# Side-chain swaps in a minibinder against a YdhG-like protein

The target is a YdhG-like domain-containing protein from Microbacteriaceae.

Target sequence: MPQKPVSVDEALDRRAHPLRDQIDLLRKHTLAVDARIVEEWKWNAPSFRLGTDYLYTFMLRPDDHLHLVVHHPSAPDIESEILEGDYPDGRRMIFVRSADELAEKLPELTRVLHALVARSR

Starting binder sequence: QEEELSPEDEKWYEKYGPYAMVDPDVLEEAAEELGLDADDLTAKQFVRVFKSPGFQRMYRAMQTPAGRRALRRRLRRRRARRRR

A model of the two together, with the target as the first chain:
Amino acid sequence: MPQKPVSVDEALDRRAHPLRDQIDLLRKHTLAVDARIVEEWKWNAPSFRLGTDYLYTFMLRPDDHLHLVVHHPSAPDIESEILEGDYPDGRRMIFVRSADELAEKLPELTRVLHALVARSR
Amino acid sequence: QEEELSPEDEKWYEKYGPYAMVDPDVLEEAAEELGLDADDLTAKQFVRVFKSPGFQRMYRAMQTPAGRRALRRRLRRRRARRRR
Repeated sequence: MPQKPVSVDEALDRRAHPLRDQIDLLRKHTLAVDARIVEEWKWNAPSFRLGTDYLYTFMLRPDDHLHLVVHHPSAPDIESEILEGDYPDGRRMIFVRSADELAEKLPELTRVLHALVARSR
Repeated sequence: QEEELSPEDEKWYEKYGPYAMVDPDVLEEAAEELGLDADDLTAKQFVRVFKSPGFQRMYRAMQTPAGRRALRRRLRRRRARRRR
């Protein structure tokens, strides 16, 4: 029998990540991009999908910065300075090392999220 | 609050954790081979999955475009057989 889904807020409360305020800001920003975006607790982190396509998932193990794993199938087709890595499996990474950097990267993150949404089923 | 891992196991998680998010079907297949539910894994269970021969084989296949295509075809066929 599958376990009951865990609330992302409850899971983050238990995780007690030092950057919780920045995580929450980014979660709210992501959900505001498109009403169809669904937030889930998956892979020990907040994860965002539209339909069957995941947009990105947090990697919460680092405590001193935010790491977003952009694992949408179309990630390699999007050119952006905030998308780092040239992984053979197509994944890309976004790193945020401070609140100032979060604010600086939000407009481009918005553009990237819209591009991924447009390419989602 | 988060399950504590040994320093060695932290390295396994760091290397493969982001990969698992890229291909849920690979995670599901590898977890199933260990008798685990891919939707309900602890951090220690993730590390068990990452260390498994099945996960490692599929991870290596995914490192090339040809390998990814071949693996996805094989997994689609296996899933279709299971539905019967």

All structures and binding outcomes described here are computed, and none is measured.

## Mutant 1

Q: How does the starting binder respond to p.Glu10Tyr + p.Tyr19Trp + p.Tyr59Glu, in helices 1 and 4?

A: The calculation disfavors this mutant. Originally, binder Glu10 forms a salt bridge with target Arg61, binder Tyr19 rests against target Arg91, and binder Tyr59 has no steady partner. The mutant cannot be placed reliably on the target. Removing the charge pair may hurt, but no swap is isolated.

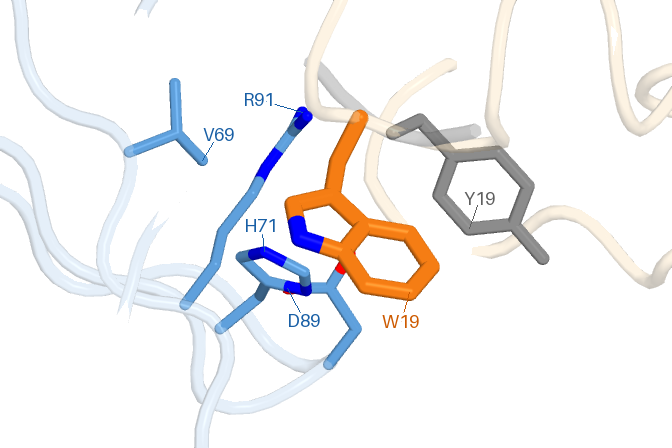
The p.Tyr19Trp swap, old side chain gray and new orange, with target Val69, His71, Asp89 and Arg91 in blue. These views use one predicted model apiece and draw its polar contacts as dashes; the text follows the consensus of the predictions, so the two can differ.

## Mutant 2

Q: What follows from p.Glu10Ser + p.Pro18Trp + p.Val22Tyr, all in helix 1?

A: The combination is disfavored. In the parent sequence, Pro18 sits against target strand residues Met59, Val69 and Met93, while binder Val22 meets target His71 and Arg91. No dependable pose emerges after the swaps. Large rings may crowd this surface, and serine cannot keep the salt bridge to target Arg61.

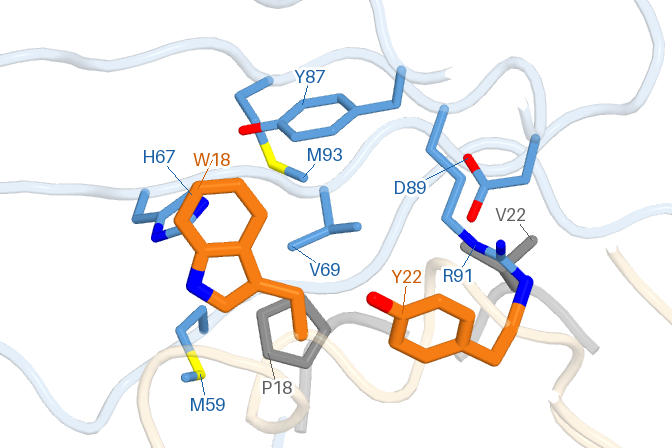
The p.Pro18Trp + p.Val22Tyr swaps with target Met59, Val69, Arg91 and Met93.

## Mutant 3

Q: What does p.Tyr19Phe, which removes a hydroxyl from helix 1, do?

A: It is strongly favored by the calculation and becomes the parent sequence. Tyrosine lies against target Arg91, whereas phenylalanine only grazes target Asp89 and Arg91, and binder Pro18 gains contact with that arginine. Losing the hydroxyl may let the helix settle better, although these modest contact changes do not explain so large a gain.

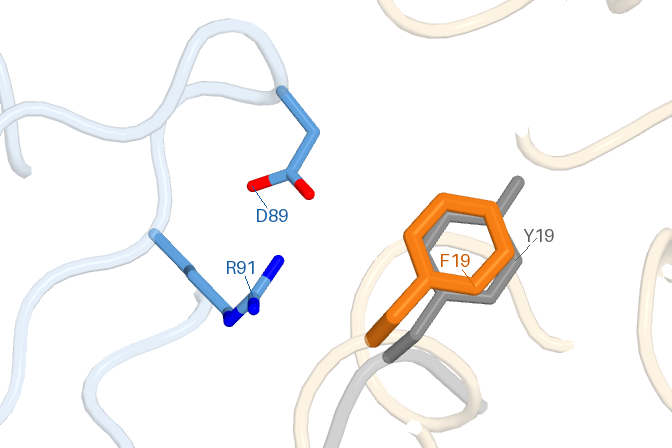
The p.Tyr19Phe swap beside target Asp89 and Arg91.

## Mutant 4

Q: How does p.Glu3Trp + p.Val22Ile + p.Phe46Leu fare, spanning the opening loop and helices 1 and 3?

A: It is heavily disfavored. Beforehand, binder Glu3 makes a salt bridge and a backbone hydrogen bond with target Arg61. Binder Val22 contacts target Asp89 and Arg91, and binder Phe46 meets target Trp43 and Asn44. The mutant's placement is uncertain; lost charge, added bulk or the missing phenyl ring could each contribute.

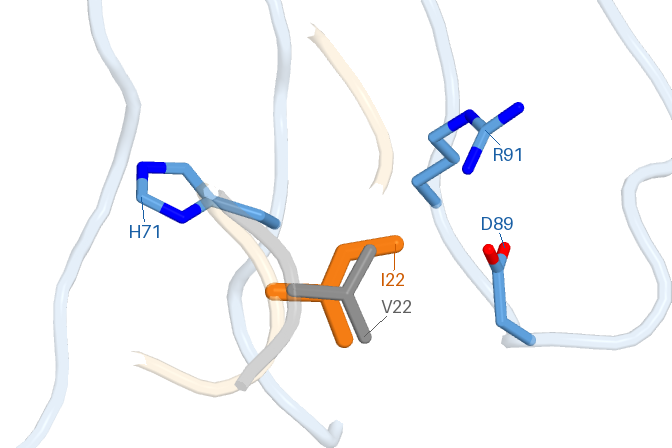
The p.Val22Ile swap near target His71, Asp89 and Arg91.

## Mutant 5

Q: What happens with p.Tyr13Val in helix 1?

A: The calculation strongly disfavors it. Binder Tyr13 lies against target Met59 and Arg61, and with valine there the model finds no convincing arrangement. Valine is probably too short to cover that surface, and its branched shape is less suited to a helix.

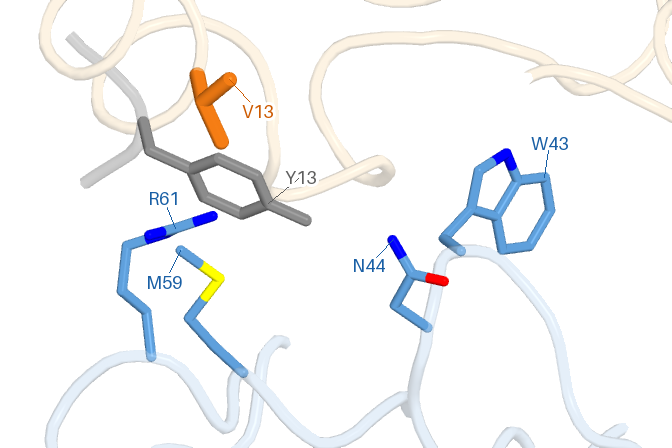
The p.Tyr13Val swap with target Trp43, Asn44, Met59 and Arg61.

## Mutant 6

Q: What is the effect of p.Glu14Leu + p.Val22Ala + p.Asp40Pro, in helix 1 and a later loop?

A: This mutant is favored, and all three swaps carry forward. Binder Glu14 merely brushes target Met59, but leucine rests against target Arg61 and Pro62. Binder Ala22 keeps valine's contacts with target Asp89 and Arg91, and binder Pro40 makes firmer contact with target Lys4. Added nonpolar contact plausibly helps, though the credit cannot be divided.

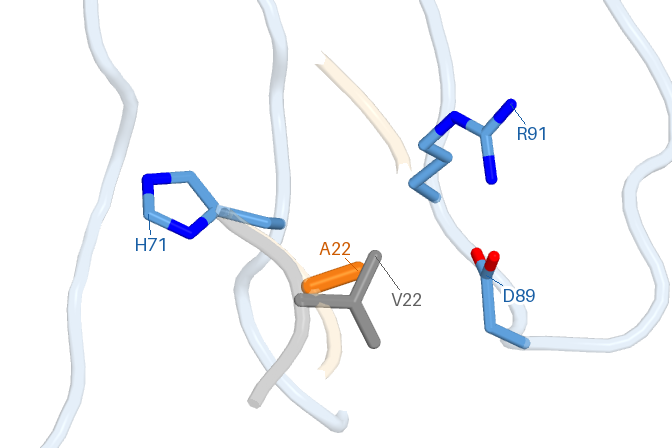
The p.Val22Ala swap near target His71, Asp89 and Arg91.

## Mutant 7

Q: How does p.Met21Leu, exchanging hydrophobic residues in helix 1, compare with the parent sequence?

A: It is disfavored by a wide margin. Methionine reaches target Trp43, Thr57, Met59, Val69 and His71. Leucine keeps the backbone hydrogen bond to target His71 but no longer nestles against that residue or Met59. A new contact between binder Arg68 and target Pro88 does not compensate. The site seems to need methionine's length and flexibility.

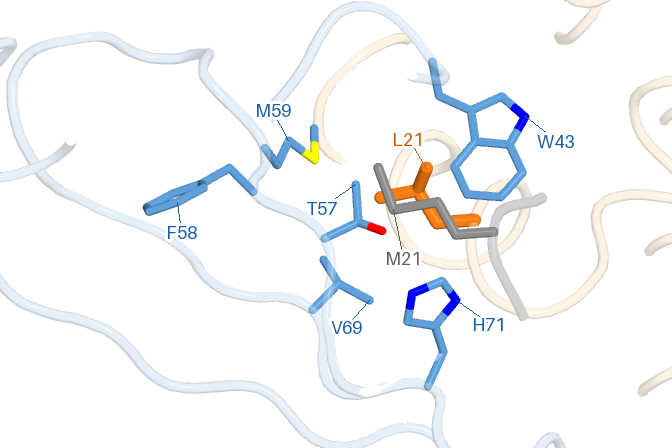
The p.Met21Leu swap among target Trp43, Thr57, Met59, Val69 and His71.

## Mutant 8

Q: What comes of p.Phe19Leu in helix 1?

A: The swap is strongly disfavored. Both side chains only skim target Asp89 and Arg91. Binder Asp39 even gains a salt bridge with target Lys42, and binder Arg68 reaches target Pro88, so the contacts do not explain the result. The ring may help support the binder's own shape.

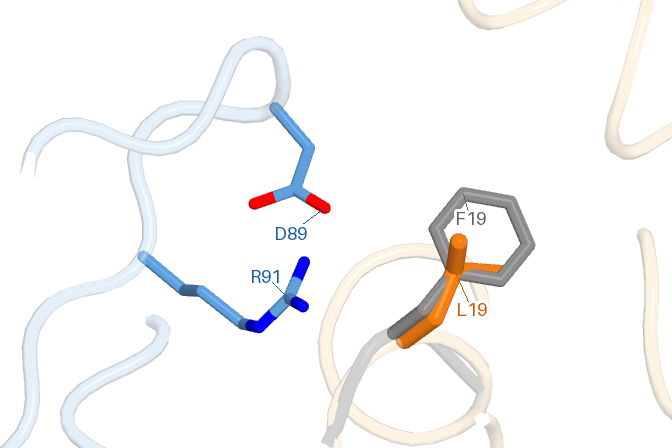
The p.Phe19Leu swap beside target Asp89 and Arg91.

## Mutant 9

Q: How does the calculation treat p.Gly17Leu + p.Asp23Met + p.Pro40Asp, in helix 1 and two loop positions?

A: It favors the set, which becomes the parent sequence. Unlike glycine, binder Leu17 reaches target Trp43 and Met59. Binder Met23 rests against target Asp89, replacing an aspartate that held a like charge nearby. The restored binder Asp40 only brushes target Pro2 and Lys4.

Elsewhere, binder Phe19 and Met62 settle against target Asp89 and binder Asp39 pairs with target Lys42, while binder Tyr13 leaves target Met59. Filling a hydrophobic gap and relieving repulsion are both plausible causes, but neither is tested alone.

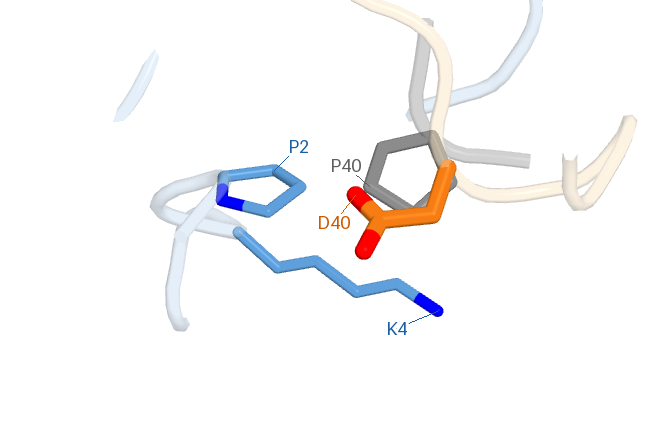
The p.Pro40Asp swap near target Pro2 and Lys4.

## Mutant 10

Q: What results from p.Leu14Trp + p.Ala22His + p.Ala43Ser, in helices 1 and 3?

A: The mutant is heavily disfavored. Binder His22 adds hydrogen bonds to the backbone of target His71 and Asp89, and binder Ser43 bonds to target Arg61. Binder Trp14 trades target Arg61 for Met59. Meanwhile, binder Met21, Met23 and Asp39 lose target Met59, Asp89 and Lys42, respectively. The larger residues may displace contacts worth more than the new bonds.

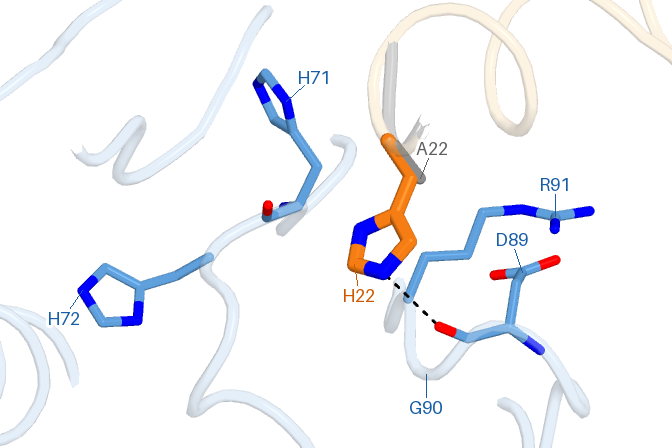
The p.Ala22His swap with target His71, Asp89 and Arg91.

## Mutant 11

Q: How does p.Phe19Asp + p.Met21Glu + p.Arg68Tyr, in helices 1 and 5, turn out?

A: The calculation strongly disfavors it. Binder Asp19 forms a salt bridge with target Arg91 but approaches the like-charged target Asp89. Binder Glu21 no longer lies against target Met59 or His71, though its backbone bond remains, and binder position 68 shifts from target Pro88 to Asp89. Repulsion and a carboxylate in greasy surroundings are likely costs.

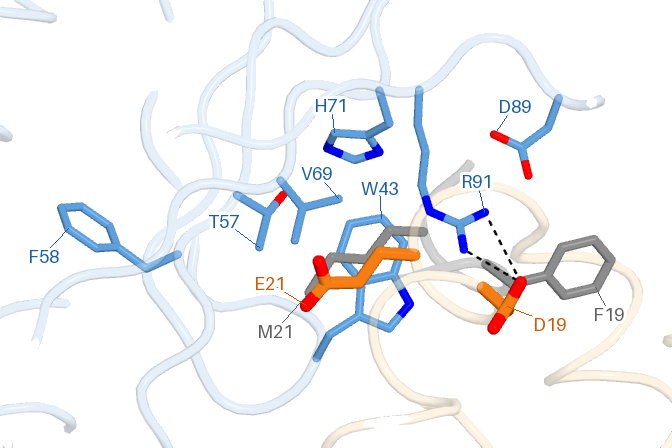
The p.Phe19Asp + p.Met21Glu swaps with target Trp43, Val69, Asp89 and Arg91.

## Mutant 12

Q: What about p.Ala22Tyr + p.Met23Arg + p.Arg72Glu, in helix 1, the following loop and helix 5?

A: This set is sharply disfavored. Binder Tyr22 meets target His71 and hydrogen-bonds to the backbone of target Asp89, but loses target Arg91. Binder positions 23 and 72, formerly near target Asp89, have no steady partner. Binder Phe19, Met62 and Arg68 also lose contacts at target Pro88 and Asp89, suggesting a poorer fit along that loop.

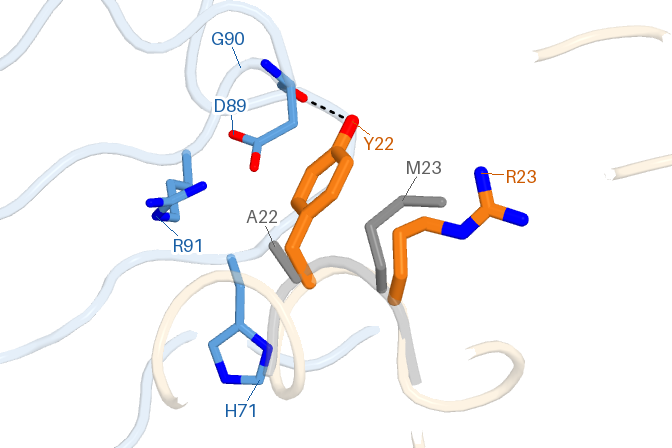
The p.Ala22Tyr + p.Met23Arg swaps near target His71, Asp89 and Arg91.

## Mutant 13

Q: Where does p.Glu3Asp + p.Pro18Ile + p.Met21Glu, in the opening loop and helix 1, leave the design?

A: It is strongly disfavored. In the parent sequence, Glu3 makes a backbone hydrogen bond with target Arg61, while binder Pro18 and Met21 share target Met59 and Val69. The mutant has no trustworthy pose. Changing both shape and charge over this hydrophobic patch may be responsible.

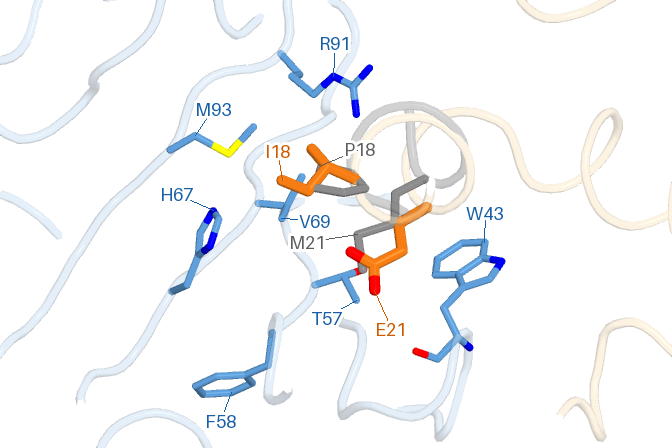
The p.Pro18Ile + p.Met21Glu swaps with target Trp43, Thr57, Val69 and Met93.

## Mutant 14

Q: How does p.Glu3Leu + p.Phe46Trp + p.Gln63Leu fare, in the opening loop and helices 3 and 4?

A: The calculation disfavors it. Binder Leu3 loses the hydrogen bond to target Arg61. Binder Trp46 retains target Trp43 and Asn44, and binder Leu63, like glutamine, hardly reaches target Pro88. Target Met59 exchanges binder Met21 for Tyr13 and Leu14, and binder Glu2 stops lying against target Arg15. A looser opening loop may contribute.

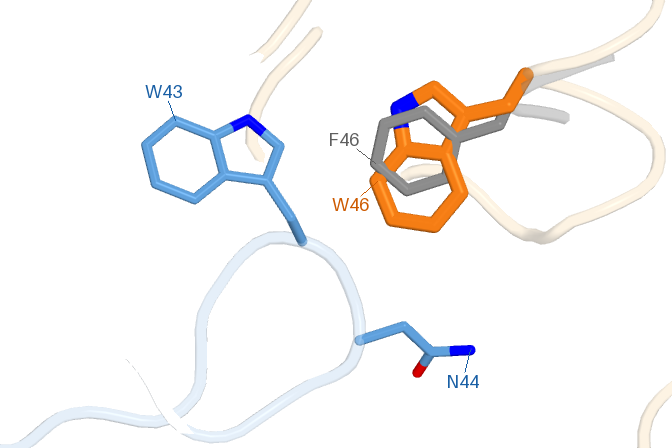
The p.Phe46Trp swap beside target Trp43 and Asn44.

## Mutant 15

Q: What does p.Met21Glu + p.Met62Leu + p.Gln63Arg do in helices 1 and 4?

A: It is disfavored by a large margin. Beforehand, binder Met62 contacts target Asp89 and binder Gln63 grazes target Pro88; afterward, the complex is too uncertain to read. Putting a charge in binder Met21's largely nonpolar site is a reasonable suspect, though the other swaps may contribute.

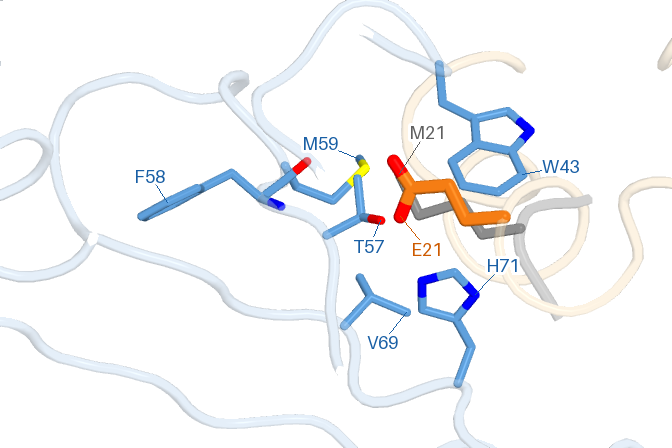
The p.Met21Glu swap, overlaid on the parent sequence's pose, with target Trp43, Met59, Val69 and His71.

## Mutant 16

Q: What follows from p.Leu17Trp + p.Pro18Trp + p.Arg68Trp, in helices 1 and 5?

A: The calculation heavily disfavors this mutant. Binder Leu17 and Pro18 normally share target Met59, and binder Arg68 lies against target Pro88. With the tryptophans, no reliable placement is found. Adjacent indole rings probably exceed the room between helix 1 and the target.

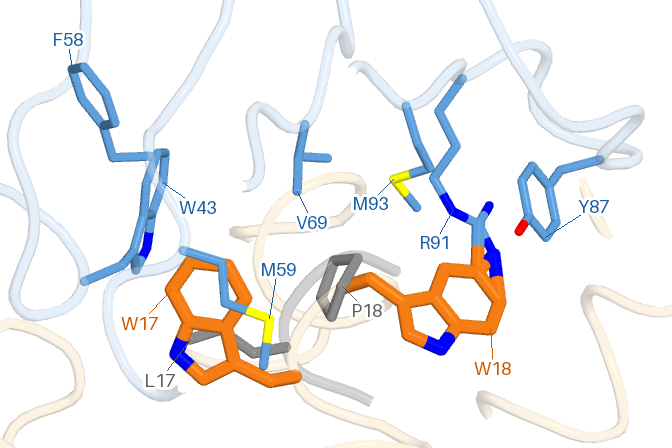
The p.Leu17Trp + p.Pro18Trp swaps among target Trp43, Met59, Val69 and Met93.

## Mutant 17

Q: How does p.Glu10Ala + p.Tyr13Trp + p.Arg68Met, in helices 1 and 5, compare?

A: It is strongly disfavored. Binder Ala10 loses the salt bridge to target Arg61. Binder Trp13 contacts target Asn44 and Arg61 but lacks tyrosine's hydrogen bond to the asparagine, and binder Met68 only skims target Pro88, where arginine sat closely. The missing polar interactions may account for the decline.

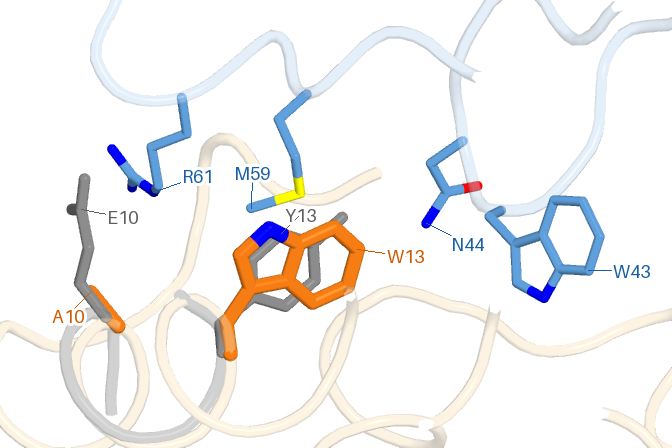
The p.Glu10Ala + p.Tyr13Trp swaps with target Trp43, Asn44, Met59 and Arg61.

## Mutant 18

Q: What happens with p.Pro18Lys + p.Phe19Tyr + p.Met21Phe, all in helix 1?

A: The calculation sharply disfavors the combination, and its pose is unresolved. Lysine brings charge where proline meets target Val69 and Met93, while a rigid ring replaces the flexible methionine beside target Trp43. Binder Tyr19 also reverses the swap favored in mutant 3. Any of these could hurt.

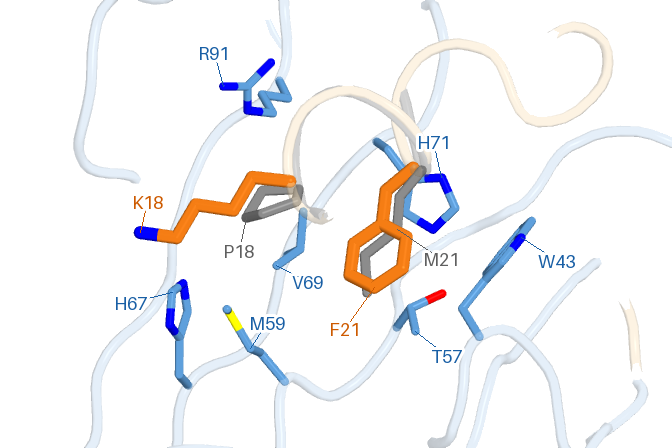
The p.Pro18Lys + p.Met21Phe swaps with target Trp43, Met59, Val69, His71 and Arg91.

## The resulting design

Mutant 9 is the best overall, strongly favored over the start and with a confidently predicted interface. Its net changes are p.Glu14Leu + p.Gly17Leu + p.Tyr19Phe + p.Val22Ala + p.Asp23Met.

Final sequence: QEEELSPEDEKWYLKYLPFAMAMPDVLEEAAEELGLDADDLTAKQFVRVFKSPGFQRMYRAMQTPAGRRALRRRLRRRRARRRR

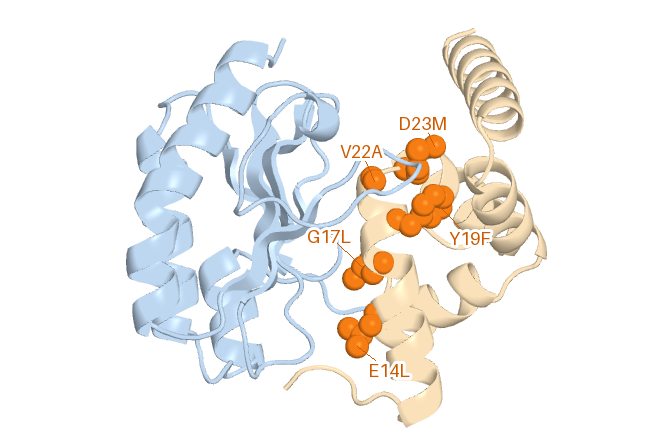
The whole final complex, target pale blue and binder pale orange, with side chains that differ from the start as orange spheres.

## What this target wants from a binder

The predictions favor a closely fitted, nonpolar face on helix 1. Binder Leu17, compact Pro18 and flexible Met21 together cover target Trp43, Met59, Val69 and Met93. Single swaps give the clearest preferences on the binder: methionine over leucine at 21, tyrosine over valine at 13, and phenylalanine over tyrosine or leucine at 19.

Combined swaps suggest, less firmly, binder leucine at 14, a small residue at 22, and an uncharged residue at 23 beside target Asp89. The favored design also keeps binder Glu2, Glu3 and Glu10 around target Arg61, and binder Phe46 against target Trp43 and Asn44.

The predictions argue against bulky rings at binder positions 18 and 22, charge at 18 or 21, and acids near target Asp89, although these lessons also come from grouped swaps. Extra hydrogen bonds or salt bridges do not by themselves ensure better predicted binding.